The target was a DUF4920 domain-containing protein from Sphingobacteriaceae: MKKITLMLLLVLIGLSYGSAQESGIPSAKSGVQYGKKIDQHQAIPVSKLEKSFGKDSTYNGKVEGVVVEVCKKKGCFMTLKREGSKEPVMVRFTDYTYFMPQDIVGKTVVVEGKAKLNTTSVAWQKHYAEDMGKSKEEIAKITKPKESITIVADGVIVK

The starting design was a 63-residue minibinder: GPPEDYYREQEEFFEEMFDRMMEEGATLEELEEFMEEYMPRYMPNFMYREMYPRLMRKWRRRQ

Computed backbone of the complex, before any changes:
């Protein structure tokens, strides 16, 4: 029973997911590291990442951002805030060998790894919207490609 | 990259997490909650509609 308690699962007896058991993931205090050890030098903010992708639509390096969400079951992914109403950056972890604790939500972190920019065409978005049952009026508003960002992180530091 | 690669990566990720949760003894309710909470947010409906019953068949085979 070395796991961080998932007491927030509704049902620990009935509780939070995972019966609120300790997960063994260290609490997200300033300076705590997960995965491979990294340093914070040359980290760029998420807002600059959007303009930092190479011709192959990748960026290798360090990104600083605020954690918005962590997967409730085992911390298997997290998301970083993007400015405005843009879709958050999804962060997964190399080979699924380490995970995030729930208390990292709201913290500023530095992640090091490979970011990818994925562009979804107007045509693809319209097909998706039709599949979701959107109205003709909603679909007509889709006029620009959509950009989504993912990161596979080798390491994470809490600032 | 192309949208097919992105959605393939999303499918692979959620299936891997489902498999790990199942191997770690997650209940049917926990597996359903995971799929229903996260998968529709990260893939198109046609992929979700195909994956959900396929993952449930995988779970049933282990029972």
């Amino acid at each position: 029973m070395k796991k961080i308690t998932l007491m927030l699962l509704l049902v620990l007896i009935g509780l939070s997911y995972g019966s609120a058991q300790e997960s063994g993931i260290p609490s997200a205090k300033s300076g705590v590291q997960y995965g491979k050890k990294i340093d914070q030098h040359q980290a760029i903010p998420v807002s600059k990442l959007e303009k930092s992708f190479g011709k192959d639509s990748t960026y290798n390096g360090k990104v600083e951002g605020v954690v918005v969400e962590v997967c409730k079951k085992k911390g298997c992914f997290m998301t970083l805030k993007r400015e405005g109403s843009k879709e958050p950056v999804m962060v997964r972890f190399t080979d699924y060998t380490y995970f995030m604790p729930q208390d990292i939500v709201g913290k500023t972190v530095v992640v090091e790894g490979k970011a990818k920019l994925n562009t979804t065409s107007v045509a693809w978005q319209k097909h998706y919207a039709e599949d979701m049952g959107k109205s003709k009026e909603e679909i007509a508003k889709i006029t620009k490609p959509k950009e989504s960002i993912t990161i596979v992180a080798d390491g994470v530091i809490v600032k | 990259g192309p949208p097919e690669d992105y959605y393939r990566e999303q499918e692979e990720f959620f299936e891997e997490m489902f498999d790990r949760m199942m191997e770690e003894g997650a209940t049917l309710e926990e597996l359903e909650e995971f799929m229903e909470e996260y998968m529709p947010r990260y893939m198109p409906n046609f992929m979700y509609r195909e994956m959900y019953p396929r993952l449930m068949r995988k779970w049933r085979r282990r029972q």

The site centred on a hydrophobic patch formed by the target's C71, C76, F77, M90 and Y96. Around it lay a lysine loop (K72 to K74), strands bearing E69, R92 and K116, and a helix bearing W124 and Y128. Nothing here was measured: all structures and outcomes came from computational prediction.

## Y6→D

Y6, in the binder's first helix, rested against the target's N118, S148 and T150. In the Y6→D variant, the predicted interaction was greatly weakened. The binder could no longer be placed reliably, so the new contacts are unknown. A short, charged aspartate probably could not cover the strand surface as the ring had.

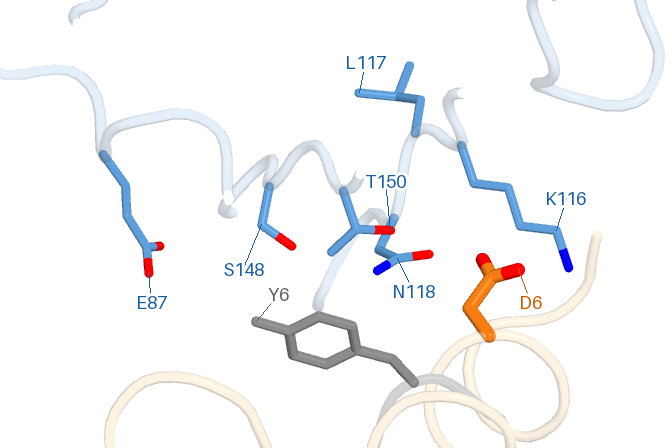
Y6→D near target N118, S148 and T150, with the old side chain gray, the new one orange and target residues blue. These views use one predicted model apiece and draw its polar contacts as dashes; the text counts only contacts that most of the models share.

## Y42→F

The binder's Y42, in helix 2, lay against target F77 and M90. The complex bearing Y42→F was predicted to be tighter than the starting one, and this variant became the incumbent. Phenylalanine kept both contacts, while binder Y7 gained a hydrogen bond to target T120, and binder R20 one to the backbone of target Y96. This greasy patch may prefer a ring with no hydroxyl to bury.

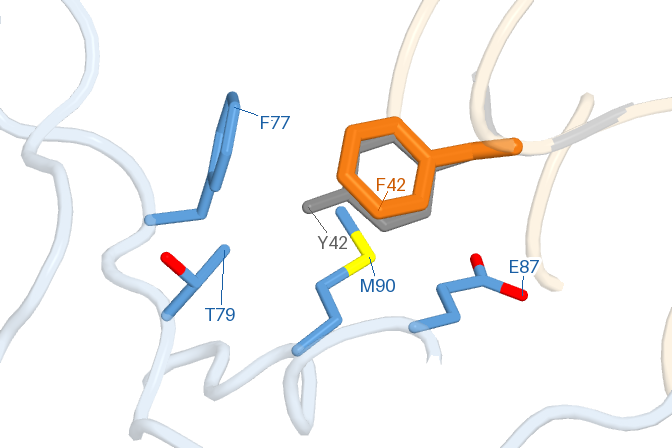
Y42→F by target F77 and M90, with the old binder laid onto the new pose.

## Y38→I

Y38, in binder helix 2, touched target C71 and F77 and hydrogen-bonded to the K72 backbone. Following Y38→I, the binder was expected to bind far more weakly. No dependable pose emerged, but isoleucine has neither the ring nor the hydroxyl and presumably could do neither job.

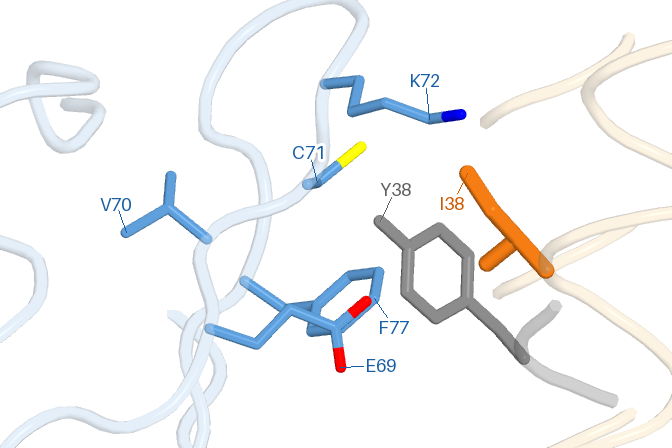
Y38→I beside target C71, K72 and F77.

## G1→L

The binder's first residue, G1, shared a backbone hydrogen bond with target L117. G1→L gave a binder predicted to be looser than the incumbent. Leucine settled against target H127 instead, and binder F14 lost touch with target M90. The bulky side chain may have drawn the terminus out of place, at a cost that new contacts elsewhere did not repay.

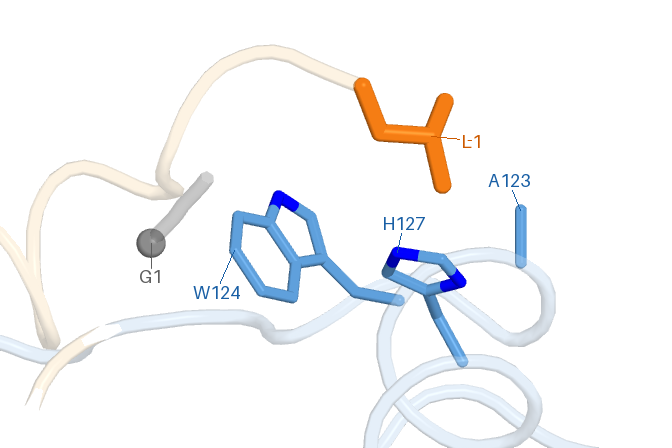
G1→L near target W124 and H127, with the old binder laid onto the new pose.

## R20→P

R20, in binder helix 1, leaned on target Y96 and hydrogen-bonded to its backbone. R20→P made predicted binding weaker. Proline only grazed target K74, and binder E9 and Q10 lost their bonds to target R92. Lacking a backbone NH, proline probably disturbed the helix as well as removing the arginine's contacts.

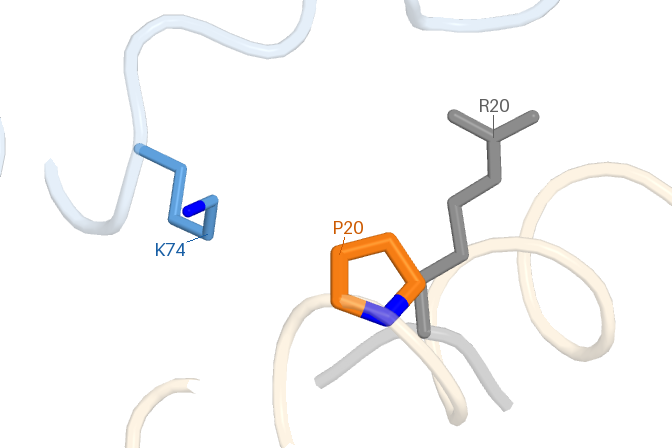
R20→P near target K74, with the old binder laid onto the new pose.

## M17→E

The binder's M17, also in helix 1, nestled among target C76, Y96 and F99. In the M17→E variant, the modelled interaction was much weakened. Glutamate retained only the C76 contact. The likely penalty was placing a charge among nonpolar groups that could not replace the water around it.

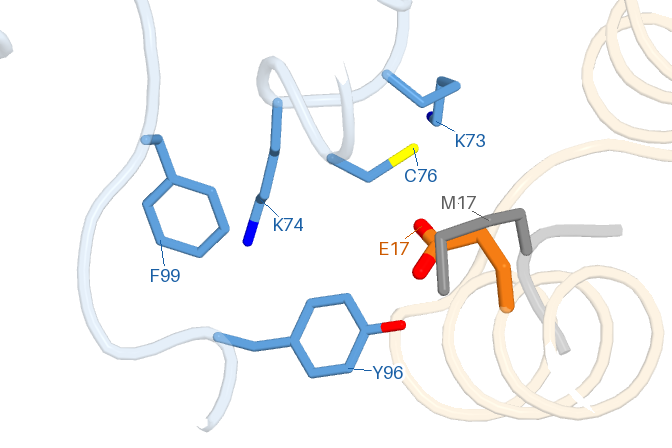
M17→E among target C76, Y96 and F99.

## E50→A

E50, in binder helix 3, touched target M132. The complex bearing E50→A was predicted to be about as tight as the incumbent's, and the substitution was not kept. Alanine made no lasting contact, which suggests that this peripheral interaction contributed little.

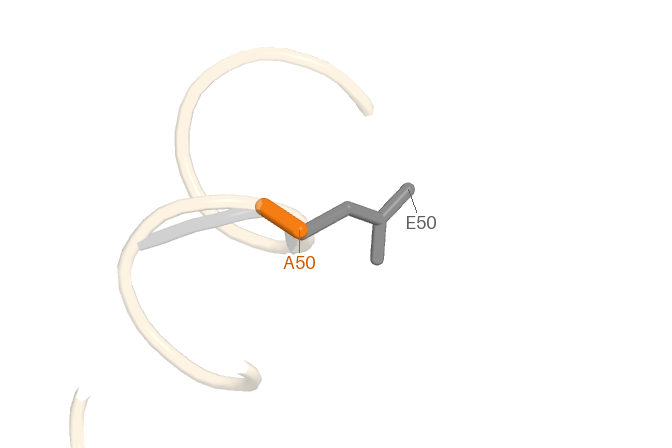
E50→A with the old binder laid onto the new pose and no target residue close enough to draw.

## F42→L

The binder's F42 sat on target F77 and M90. Following F42→L, the binder was predicted to hold the target more weakly. Leucine reached only F77, the pose shifted, and binder F13 and F14 also came off M90. Being hydrophobic was apparently not enough here without the breadth of a ring.

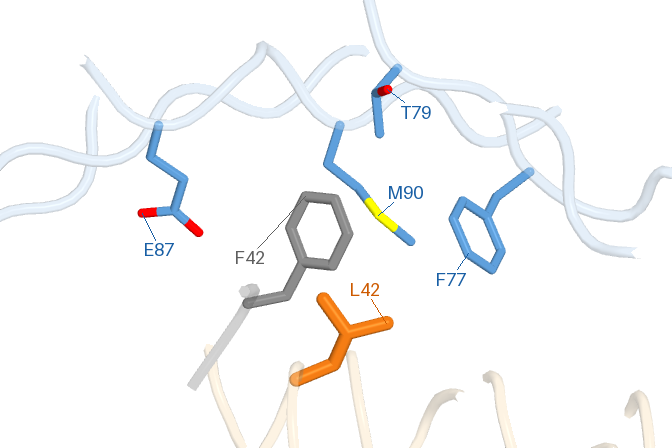
F42→L beside target F77 and M90.

## F34→A

F34, in binder helix 2, covered the target's C71 and C76. With F34→A, the computed fit was far looser than the incumbent's. Alanine met target K73 instead, the binder shifted, and its M17 lost contact with target Y96. Removing the ring probably left a gap that unsettled the neighbouring helix too.

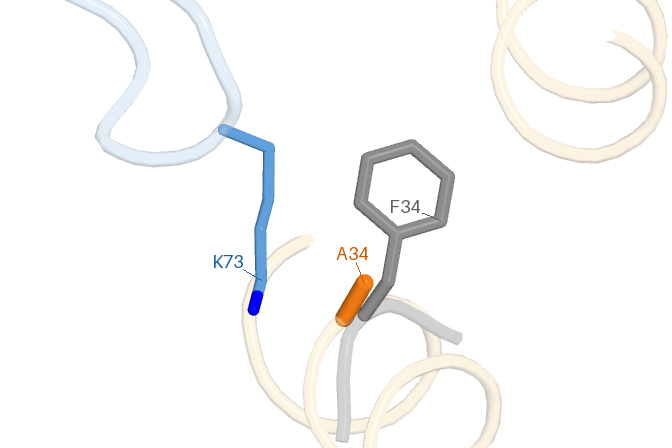
F34→A near target K73, with the old binder laid onto the new pose.

## E24→Q

E24, in binder helix 1, formed a salt bridge with target K74. E24→Q made modelled binding weaker. Glutamine still hydrogen-bonded to K74, while target K73 switched its salt bridge from binder E30 to E33. Because the two side chains are nearly the same shape, the missing charge is the likely cause.

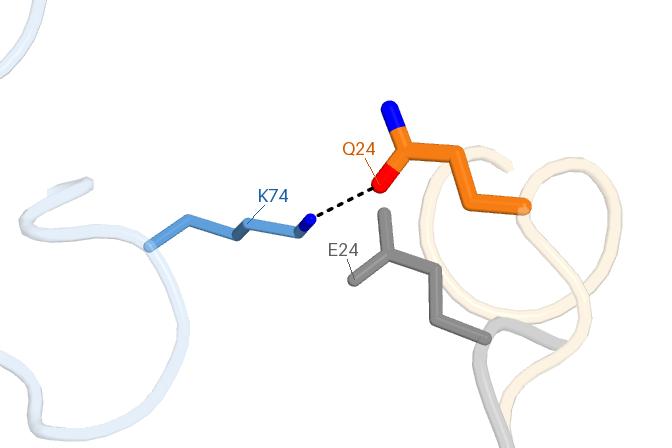
E24→Q beside target K74.

## G1→A

The incumbent still had G1, bonded through its backbone to target L117. In the G1→A variant, the predicted interaction was essentially preserved, and glycine stayed. Alanine merely brushed target S57, L117, N118 and T119. The terminal hydrogen bond thus seemed dispensable, pointing to bulk as leucine's problem.

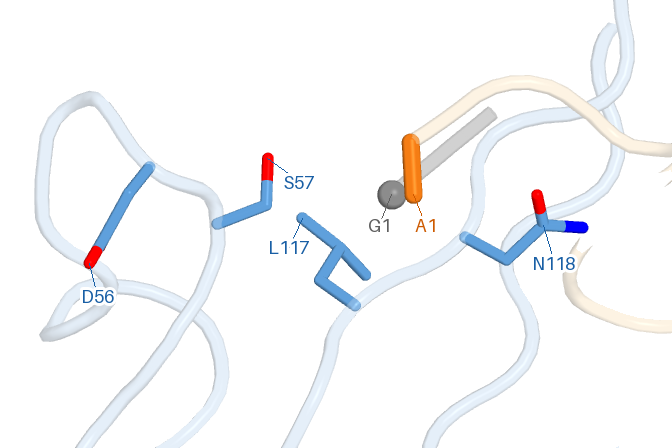
G1→A near target S57, L117 and N118.

## F42→T

This substitution again replaced the binder ring lying on target F77 and M90. The complex bearing F42→T was expected to be far looser than the incumbent's. Threonine found no stable contact, and the pose moved. Small and polar, it probably covered even less of the patch than leucine had.

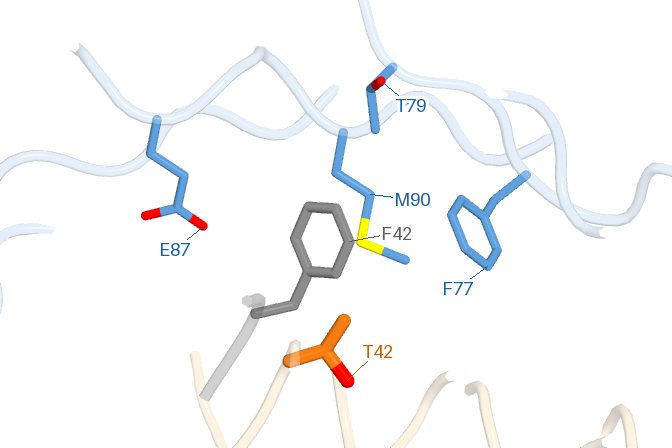
F42→T beside target F77 and M90.

## Y38→Q

Binder Y38 combined packing against target C71 and F77 with a hydrogen bond to the K72 backbone. Following Y38→Q, predicted binding was much weaker. Glutamine kept only F77 and, although able to donate a hydrogen bond, made none to K72. Together with the isoleucine result, this suggests a need for tyrosine's rigid reach.

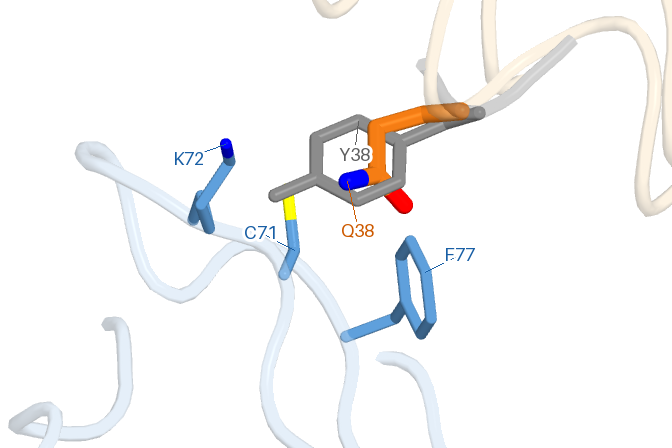
Y38→Q by target C71, K72 and F77, with the old binder laid onto the new pose.

## F14→M

F14, in binder helix 1, pressed against target M90. F14→M left the modelled complex far looser than the incumbent's. Methionine made no persistent target contact. That loss alone hardly explains so large an effect, so the ring may also have braced the binder's own fold.

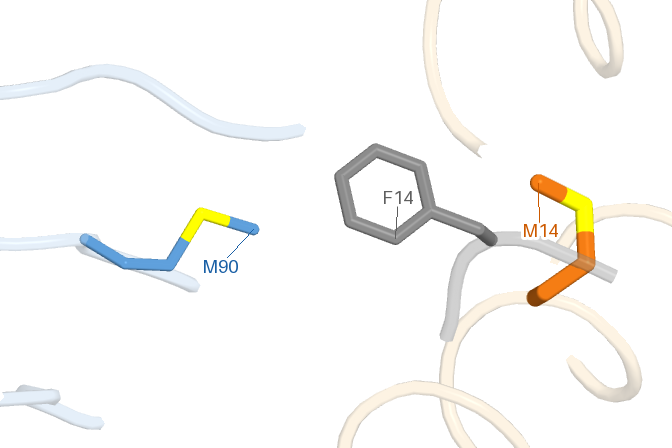
F14→M near target M90.

## F13→E

Its neighbour F13 lay among the target's C76, F77, M90, R92 and Y96. F13→E made computed binding weaker. In a shifted pose, glutamate formed a salt bridge with R92 but also approached the negatively charged target D95. The new ion pair apparently could not make up for that repulsion and the lost packing.

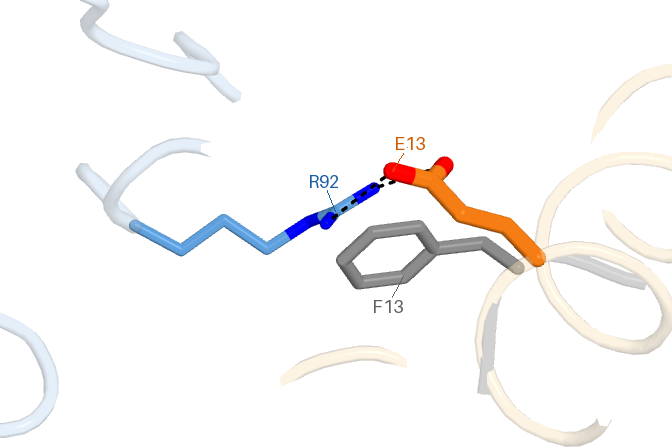
F13→E near target R92, with the old binder laid onto the new pose.

## E30→K

E30, in binder helix 2, made a salt bridge with target K73. In the E30→K variant, the predicted interaction was sharply weakened. Lysine found no regular partner, and the other contacts held. Reversing the charge probably turned attraction to the lysine loop into repulsion.

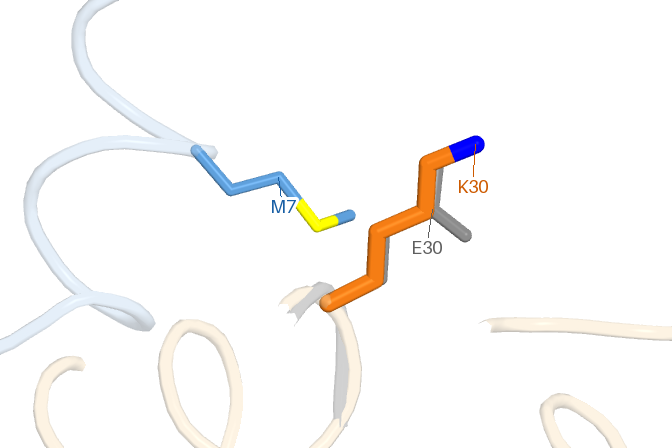
E30→K with target M7, the old binder laid onto the new pose.

## R20→W

Binder R20 held target Y96 through packing and a backbone hydrogen bond. The complex bearing R20→W was predicted to be much looser than the incumbent's. Tryptophan lay against target K74 and F99, while binder E9, E24 and E30 lost their salt bridges to target R92, K74 and K73, respectively. Like proline, it gave up arginine's hold on Y96, and its bulk may also have crowded the lysine loop.

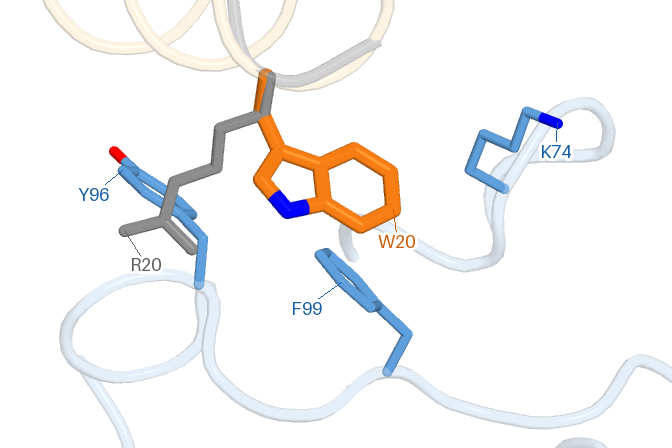
R20→W by target K74, Y96 and F99, with the old binder laid onto the new pose.

## E37→R

E37, in binder helix 2, sat close to another negative charge, target E69. Following E37→R, the binder was predicted to bind more strongly, and it became the incumbent. Arginine rested against target K72, and binder M17 gained contact with target K74. Relief of the E69 repulsion may have helped, but arginine and lysine also repel, so the contacts do not fully explain the gain. The hydrogen bond from binder Y7 to target T120 disappeared, suggesting it was not essential.

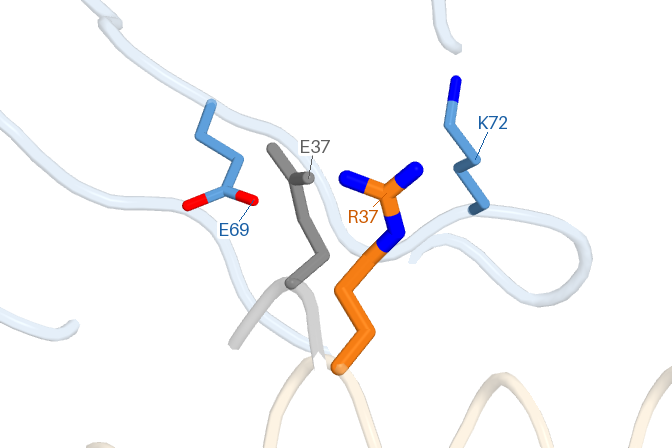
E37→R near target E69 and K72.

## F46→G

F46, in binder helix 3, only skimmed target D131. F46→G made predicted binding stronger, and the substitution was kept. Glycine had no consistent target contact and nothing else changed at the interface, so the contacts leave this gain unexplained.

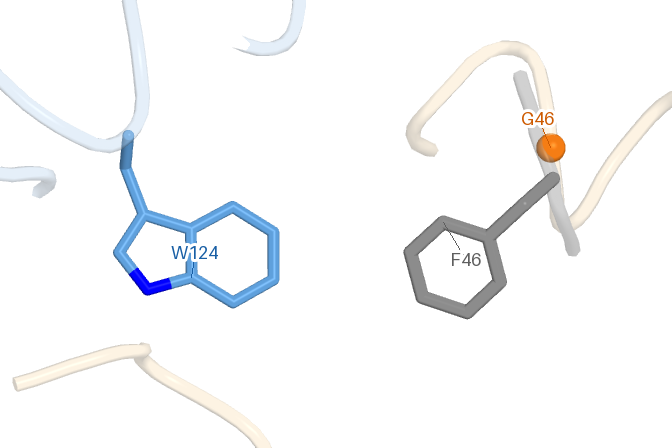
F46→G near target W124.

## The final design

The best design combined Y42→F, E37→R and F46→G: GPPEDYYREQEEFFEEMFDRMMEEGATLEELEEFMERYMPRFMPNGMYREMYPRLMRKWRRRQ

It was predicted to bind far better than the starting design, with a confidently modelled interface.

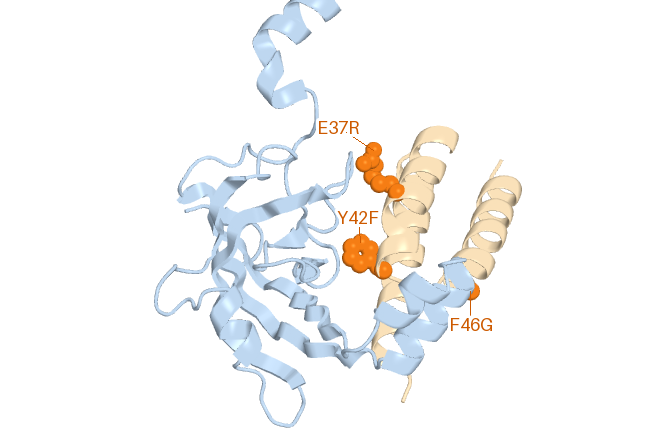
The whole final complex, with the target pale blue, the binder pale orange and side chains that differ from the start as orange spheres.

## What this target wants

The predictions favored large nonpolar side chains from helices 1 and 2 over the target's central patch: phenylalanine at binder positions 13, 14, 34 and 42, and methionine at 17. They favored tyrosine at 38, where it also reached the target's K72 backbone, and at 6, against the target's strands.

Around that core, they favored glutamate at binder positions 24 and 30, facing target K74 and K73. Arginine was preferred at 20, on target Y96, and over glutamate at 37, near target E69 and K72. Binder positions 1 and 50 tolerated alanine, and 46 did better as glycine.

They disfavored shrinking the interface rings, putting charge into the hydrophobic core, neutralizing or reversing the acids facing the lysine loop, adding bulk at position 1, and placing proline or tryptophan at 20.